# A nanobody against a copper amine oxidase-like N-terminal domain

The target is a copper amine oxidase-like N-terminal domain-containing protein from unclassified Gloeobacterales, and the binder is a nanobody (VHH).

Target sequence: MAEPTAVASEPVILLDVTMTDGQPYVSLMDVANRLKAKLEVLAEERVVRLIYGDLQASIGENALLSVNQQLVLLSIPPYWSKDEMFVPLDAVQKIFYADIRWRIQTRQVVFLLPRRLGAER

Starting nanobody: QVQLVESGGGLVQAGGSLRLSCAASGSIFRILAMGWYRQAPGKQRDFLAVINEEGSTTYADSVKGRFTISRDNAKNTAYLQMNSLKVEDTAVYYCAAVVSPDTLLDYWGQGTQVTVSS

In silico complex, binder last:
């Protein structure tokens, strides 16, 4: 039986970059909206949990994140501003195993996500 | 409950070195990561370095090559070796520790003052 053709064998999301203290960030809300991921916000703790299929990540204001109960180092800490979390670019790479491509002239970043069909190599 | 105590701060001339220590005590099952931050008056707290259980590290660009984080898991202690100190390194230095991947709650020390004179 022919499976439906996956339209995006390498899904691509394009995000605006916010420069804060000379470092590039993206809005975690924007990431979630583009991917249709679910966010669970713990505003008092300034922690966000992101759920995307089998991926579950916890993000706080330190240079760490948790992906499926595994701690992963970040290059710089996420920060909380105006009821949302901003994350460094490598957070998106490490949560989603994504490659990045930087578009300096438009202040955007392109994330290339691996195929969802479980054919990772 | 985990408590963190920093030590090793003080006055040092530019170009000098200091070694900070951070000892964790209390009911310690497992410390997943330890980190160092600093805060100068009127500024936000800056990330400096973090080290996980396996010894992997991340450094802020401003301190790469000058600062080295290490940890002794048996003593639940982290260290920050600071070399080639600059006046701009003057700040209160804070240690932090993470004990749960679910909450990512940092335990923080009270801080230790480092003052670099020209």
């Amino acid at each position: 039986m022919a499976e439906p053709t996956a339209v995006a064998s390498e899904p691509v999301i394009l995000l605006d970059v916010t420069m804060t203290d000379g470092q590039p960030y993206v809005s975690l809300m924007d990431v979630a909206n583009r991917l249709k991921a679910k966010l669970e916000v713990l505003a008092e703790e300034r922690v966000v949990r992101l759920i995307y299929g089998d991926l579950q990540a916890s993000i706080g204001e330190n240079a760490l994140l948790s992906v499926n109960q595994q701690l992963v180092l970040l290059s710089i800490p996420p920060y909380w501003s105006k009821d949302e979390m901003f994350v460094p670019l490598d957070a998106v790479q490490k949560i989603f195993y994504a490659d990045i491509r930087w578009r300096i002239q438009t202040r955007q970043v392109v994330f290339l996500l691996p195929r969802r069909l479980g054919a990772e190599r | 409950q985990v408590q963190l105590v920093e030590s090793g701060g003080g006055l040092v001339q530019a170009g000098g070195s200091l070694r900070l220590s951070c000892a964790a005590s209390g009911s310690i099952f497992r410390i997943l990561a330890m980190g160092w931050y600093r805060q100068a008056p009127g500024k936000q707290r800056d990330f400096l370095a973090v080290i996980n259980e396996e010894g992997s590290t991340t450094y802020a660009d401003s301190v790469k090559g000058r600062f080295t984080i290490s940890r002794d898991n048996a003593k639940n202690t982290a260290y920050l070796q600071m070399n080639s100190l600059k006046v701009e390194d003057t700040a209160v230095y804070y240690c932090a520790a993470v004990v749960s991947p679910d909450t990512l709650l940092d335990y923080w020390g009270q801080g230790t003052q480092v003052t670099v004179s020209s």

The site on the target consists largely of strand residues. It combines hydrophobic side chains (V47, I59, L64, L71, L73) with polar ones (R46, S58, S66) and is bordered by loops carrying N62, Q69 and L74 to P77. At the start, the nanobody's CDR3 lies against target S58, I59, L64 and Q69, its CDR2 covers L64 and L73 to S75, and its framework F47 meets A63 and P77. Residues are numbered sequentially along each chain, without an antibody numbering scheme.

All structures here are predicted, and the effect of each swap is inferred from those models, not measured. Each variant is made from, and compared with, the best design so far, called the parent.

## CDR3 and CDR2 around target L64

L105F, in CDR3, is predicted to improve binding greatly. The leucine has no steady contact, whereas the phenylalanine rests against target N62 and L64, probably because its broad ring reaches a surface that leucine cannot cover. The framework engages too: binder Y37 and Q44 hydrogen-bond to target N62 and R46, respectively, and binder F47 meets N62. Binder L32 loses its contact with target L71, and binder D102 its hydrogen bond to Q69. This variant becomes the parent.

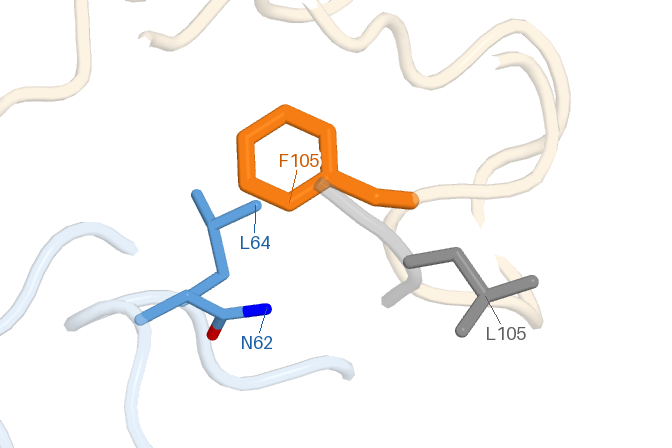
L105F beside target N62 and L64, with the old side chain in gray, the new one in orange and target residues in blue. Only one of the repeated predictions is pictured each time, with dashes for its possible hydrogen bonds; a bond that most other predictions lack is treated as absent in the text.

T58A, in CDR2, comes out about level in the prediction. The threonine contacts target A63, L73 and I76 and hydrogen-bonds to the backbone of L74, while alanine only skims this loop. The contacts do not explain why the loss costs so little. The parent keeps T58.

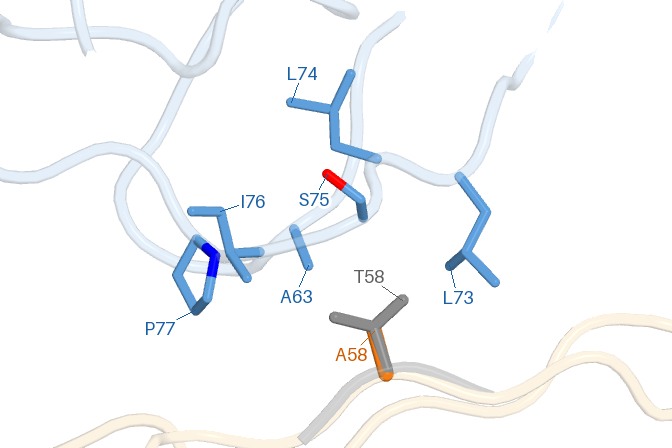
T58A with target A63 and L73 through P77.

L104Y+F105Y, both in CDR3, underperforms by a wide margin in silico. In the parent, L104 nestles among target V47, S58, I59 and L64, with F105 alongside. The double tyrosine variant has no reliably placed complex. Added bulk or buried hydroxyl groups may suit this mostly nonpolar surface poorly, but neither swap can be singled out.

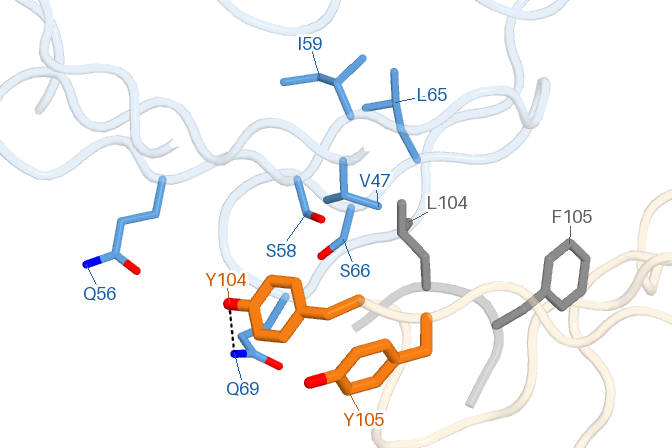
L104Y+F105Y with target residues including V47, S58, I59 and L65.

V50P, in CDR2, is expected to be a much weaker binder. Valine bridges target L64 and L73, whereas proline touches A63 and L64 and lets go of L73. Binder L104 also loses target V47 and L64. Proline lacks a backbone NH and may distort its strand, and the hydrogen bonds that binder D102 gains to target S58 and Q69 do not appear to compensate.

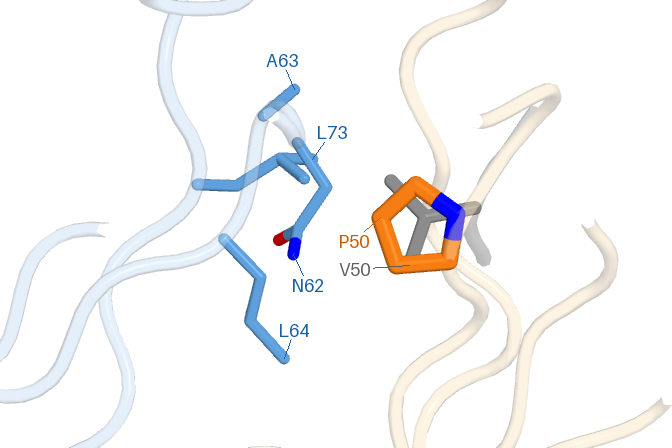
V50P near target N62, A63, L64 and L73.

E53S+F105L, spanning CDR2 and CDR3, comes out far behind in the prediction. Binder position 53 has no steady contact as either residue. Restoring L105 gives up the ring's contacts with target N62 and L64, and the hydrogen bond from binder Q44 to target R46 disappears. The reversal is the likely cause, since L105F alone is so favorable, though E53S is not tested separately.

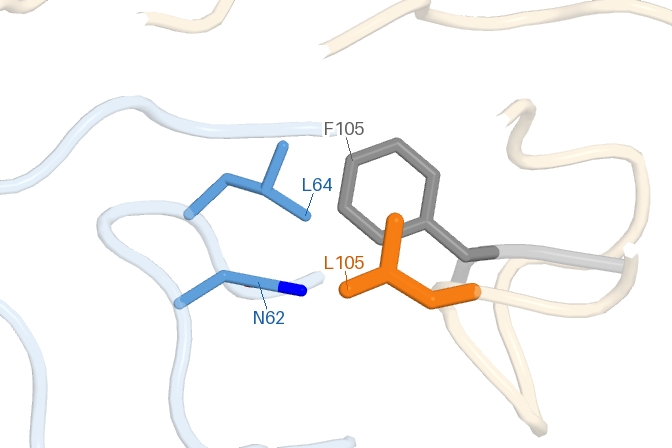
F105L beside target N62 and L64.

## CDR2 and the target's L73 patch

S56I is predicted to impair binding severely. The binder's serine only grazes target L73, while isoleucine settles against it, and binder D102 regains its hydrogen bond to target Q69. These contacts do not account for the result, a reminder that an added hydrophobic contact need not make a better design.

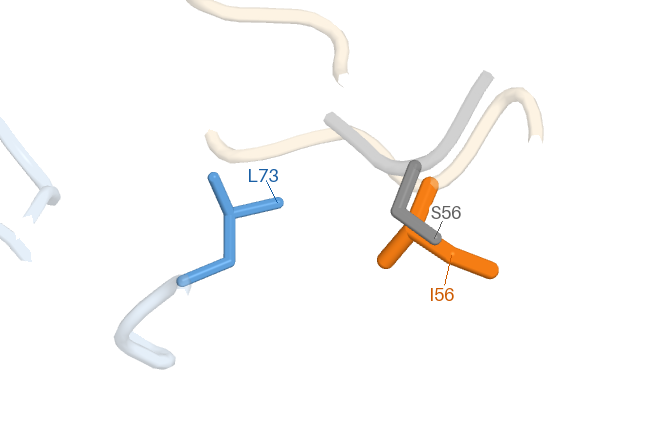
S56I next to target L73.

V50I underperforms heavily in silico. Isoleucine keeps target L64 but, like proline, loses L73. Binder T58 also leaves L73, and binder Q44 and F47 part from target R46 and N62, although binder L32 and D102 gain contacts. One extra methylene group seems enough to shift the docking. Together, the two swaps at position 50 suggest a close fit to valine's size and shape.

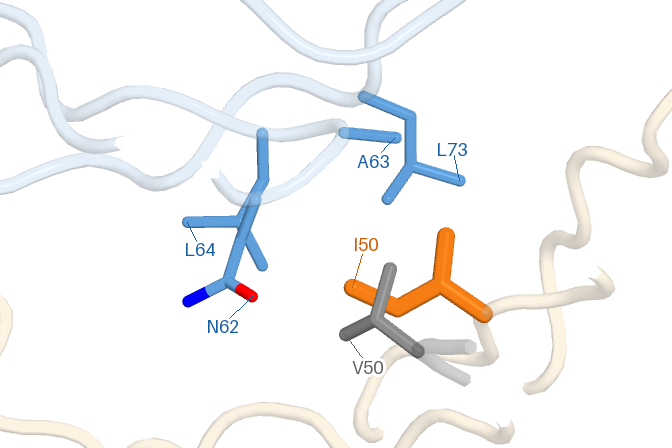
V50I near target N62, A63, L64 and L73.

T58L+F105Y, in CDR2 and CDR3, is expected to be a far weaker binder. The model cannot place it with confidence, so new contacts cannot be read. Leucine removes the hydroxyl that the parent holds near target L74, and tyrosine adds one to the ring facing L64. Both variants containing F105Y lose a reliable pose, which makes that swap suspect without isolating it.

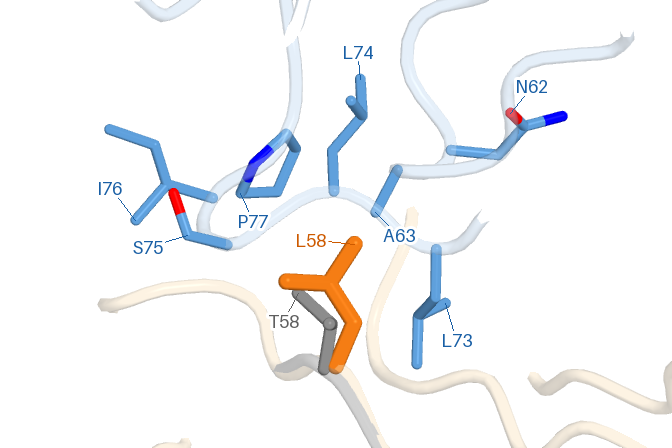
T58L near target A63 and L73 through P77, with the variant laid onto the earlier design's pose.

## CDR1 and its neighbors across the hydrophobic face

L32M+Y59Q, in CDR1 and CDR2, comes out behind in the prediction. Flexible methionine makes fuller contact with target L71 than leucine does, while glutamine gives up the tyrosine's faint touch on P77. Binder D102 gains hydrogen bonds, but binder Q44, T58 and L104 lose target R46, L73 and V47, respectively. Those losses may outweigh the gains, and either swap could be responsible.

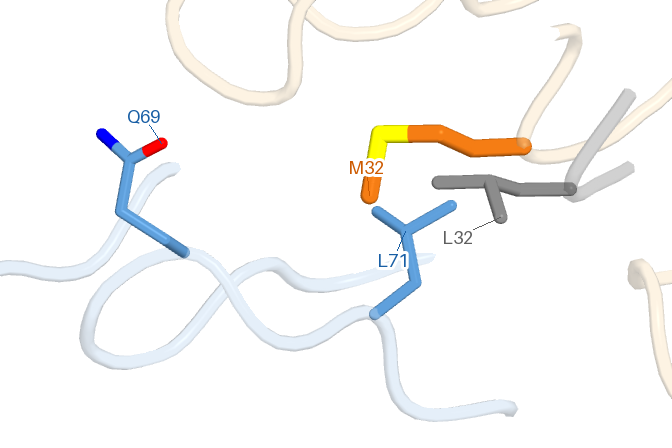
L32M beside target Q69 and L71.

A33T+L104I, in CDR1 and CDR3, is predicted to impair binding sharply. Both original residues touch target L64, and the variant yields no dependable binding mode. Threonine and isoleucine each branch close to the backbone and might crowd this shared surface, but their effects cannot be separated.

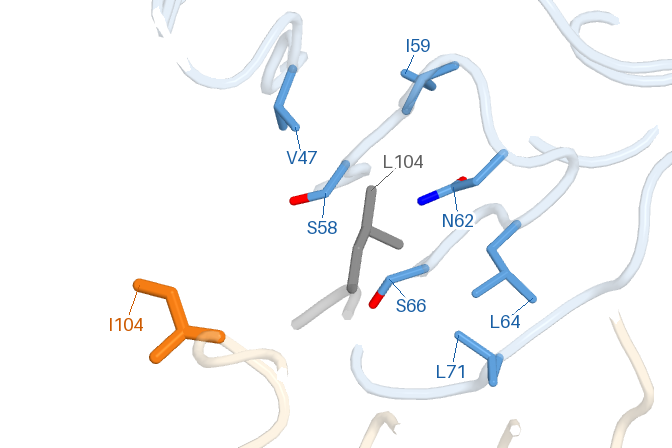
L104I near target V47, S58, I59 and L64, with the variant laid onto the earlier design's pose.

N52Y+F105L, in CDR2 and CDR3, falls far behind in the prediction. The binder's N52 is only in light contact with target L73, and the variant's position on the target is uncertain. Losing F105 is already known to be costly in the model, so little can be concluded about tyrosine at 52.

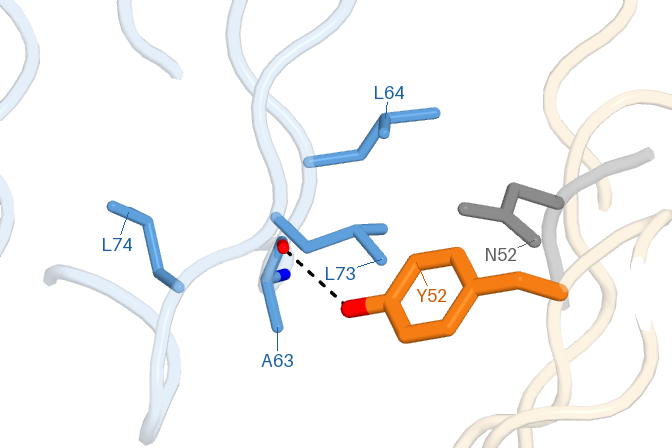
N52Y near target A63, L64, L73 and L74.

## The target's L71 and L73 edge and the V47 side

P101F, in CDR3, is expected to be a much weaker binder. Like proline, phenylalanine makes a backbone hydrogen bond to target S66 and touches Q69, and it also reaches Q70 and L71. Yet binder Q44, T58 and L104 lose target R46, L73 and V47. Proline's rigidity may hold the loop in a useful shape, and the large ring may also tilt the nanobody.

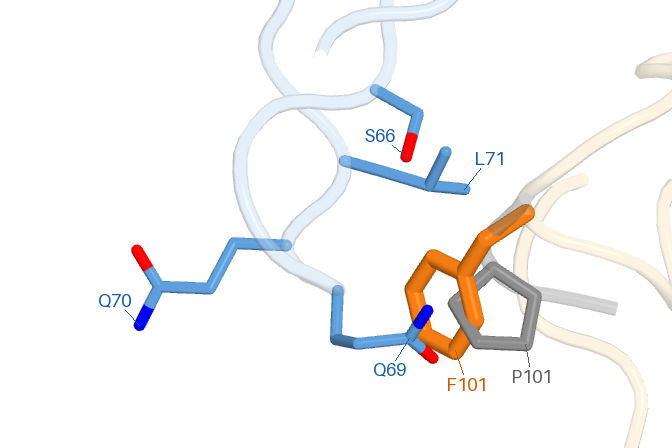
P101F with target S66, Q69, Q70 and L71, the old binder laid onto the new pose.

N52S, in CDR2, underperforms in silico. Serine brushes target L73 much as asparagine does, and binder L32 gains contact with target L71. The interface offers no clear explanation, though the asparagine might help shape its own loop.

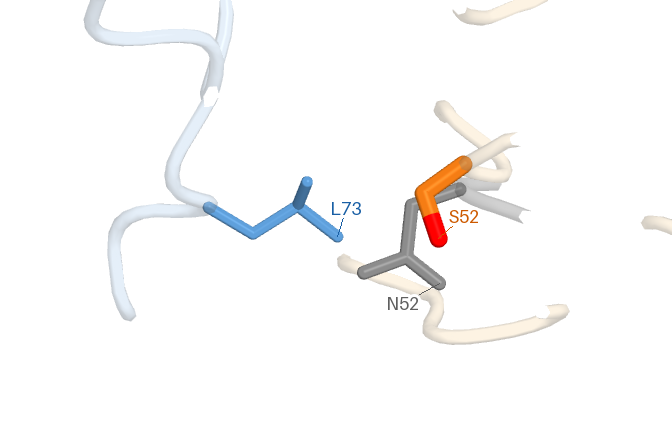
N52S next to target L73.

L104F, in CDR3, is predicted to leave binding about the same. The ring keeps target V47 and reaches E45, giving up S58, I59 and L64. Binder L32, N52 and T103 gain contacts while binder F47, V50 and T58 each lose one, so the rearrangement may simply balance out. Position 104 can thus accept an aromatic ring in the model, but the parent retains leucine.

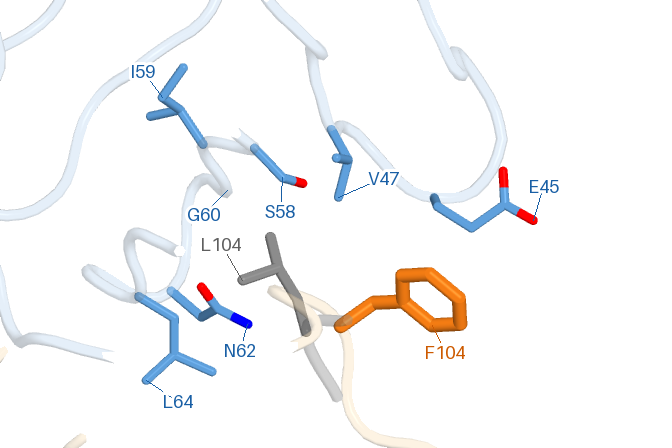
L104F with target residues including E45, V47, S58, I59 and L64.

## The CDR3 tip at target S66 and Q69

P101T is predicted to impair binding. Threonine preserves the backbone hydrogen bond to target S66 and the contact with Q69, and adds L71, but binder L104 slips from target V47. That a small replacement also falls short supports a role for proline's constraint on the backbone.

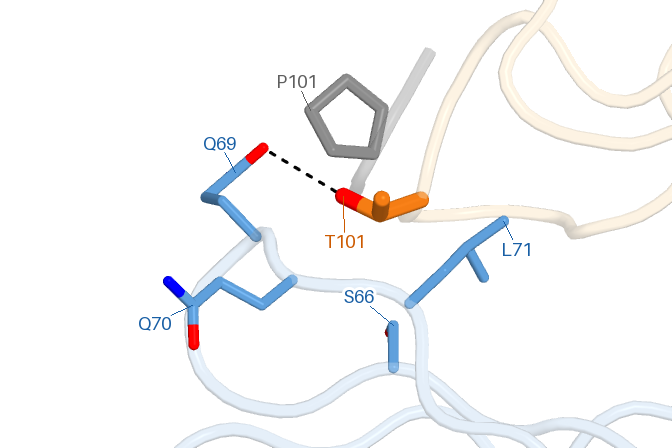
P101T beside target S66, Q69, Q70 and L71.

L32F+P101L, in CDR1 and CDR3, comes out behind in the prediction. Phenylalanine at 32 grazes target L71 just as leucine does. L101 keeps target S66 and Q69 and adds L71, while binder T58 loses L73. The result fits the other proline replacements, although L32F may contribute.

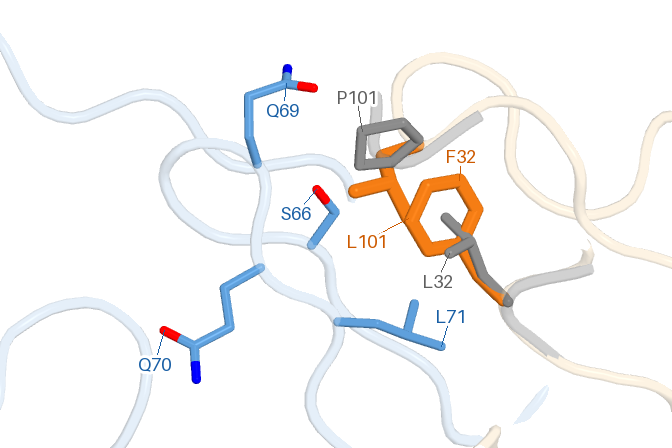
L32F+P101L with target S66, Q69, Q70 and L71, the old binder laid onto the new pose.

S100T+D102Q, both in CDR3, outperforms the parent in silico. Position 100 has no steady contact before or after. At 102, the aspartate's contact with target Q69 gives way to a backbone hydrogen bond to target S58, and binder F47 loses target A63. That hydrogen bond also appears in several variants predicted to be weaker, so it is unlikely to be the whole explanation. Removing a charge or steadying the loop could help, and neither swap can take sole credit. Both are carried into the new parent.

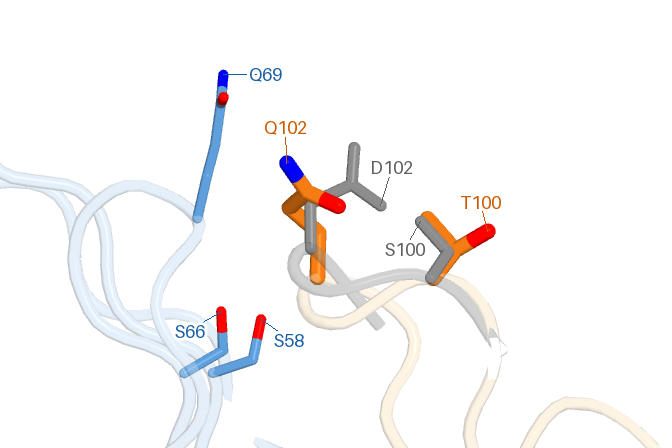
S100T+D102Q near target S58, S66 and Q69.

## The CDR2 rim

S56D makes no appreciable difference in the prediction. Aspartate, like serine, only skirts target L73, and binder V50 gains contact with that leucine. Set beside S56I, this suggests that the position tolerates a small polar side chain better than a bulky hydrophobic one. The parent keeps S56.

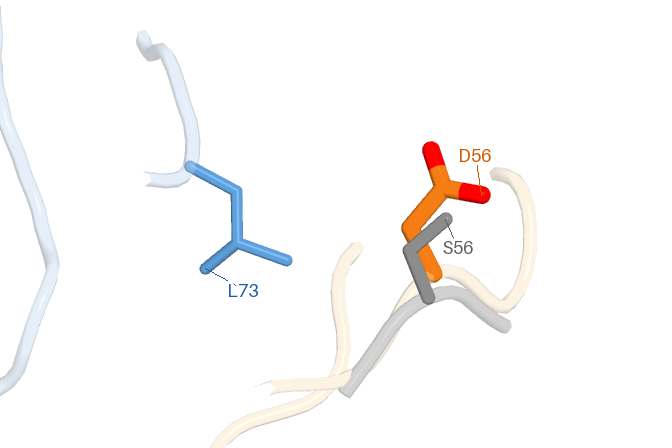
S56D next to target L73.

## The interface as a whole

The best design overall carries L105F+S100T+D102Q. It is expected to be a much stronger binder than the starting nanobody, although its modelled interface is only moderately confident.

Final nanobody: QVQLVESGGGLVQAGGSLRLSCAASGSIFRILAMGWYRQAPGKQRDFLAVINEEGSTTYADSVKGRFTISRDNAKNTAYLQMNSLKVEDTAVYYCAAVVTPQTLFDYWGQGTQVTVSS

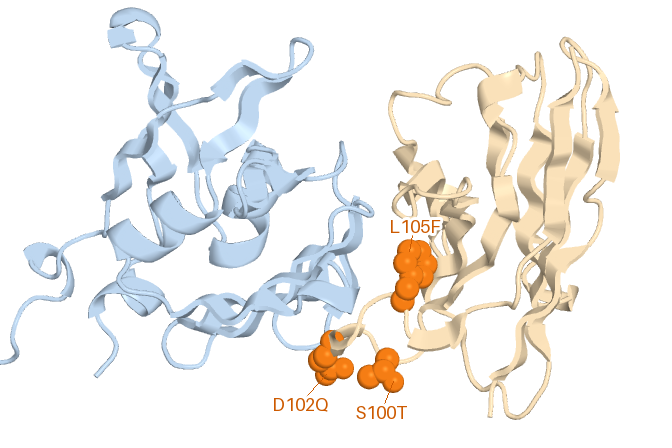
The final complex, with the target in pale blue, the binder in pale orange and side chains that differ from the start as orange spheres.

The predictions favor a closely fitted hydrophobic cover over target L64. Binder F105 is the clearest contributor, laying an aromatic ring against target N62 and L64. Beside it, L104 spans target V47, S58, I59, L64 and L65, with phenylalanine a comparable alternative. Binder position 50 is best served by compact valine, and 101 by proline, followed by Q102 in combination with T100.

Around this core, binder Y37 and Q44 hydrogen-bond to target N62 and R46, binder F47 contacts N62 and P77, and binder V98 meets L71, though none of these is varied. Binder T58 lies along the target's L73 to P77 stretch, but alanine does about as well. The model prefers asparagine to serine at binder position 52, and a small polar residue at 56. Binder D61 remains near the like-charged target D21, an untested possible liability.

The predictions argue against giving up F105, putting proline or isoleucine at 50, placing isoleucine at 56, or replacing P101. Tyrosine at 105 warrants caution, although it appears only in paired swaps. Extra contacts at target L71 or L73 are not enough by themselves, and the model tends to disfavor swaps that gain contact at the edge while loosening the rest of the interface.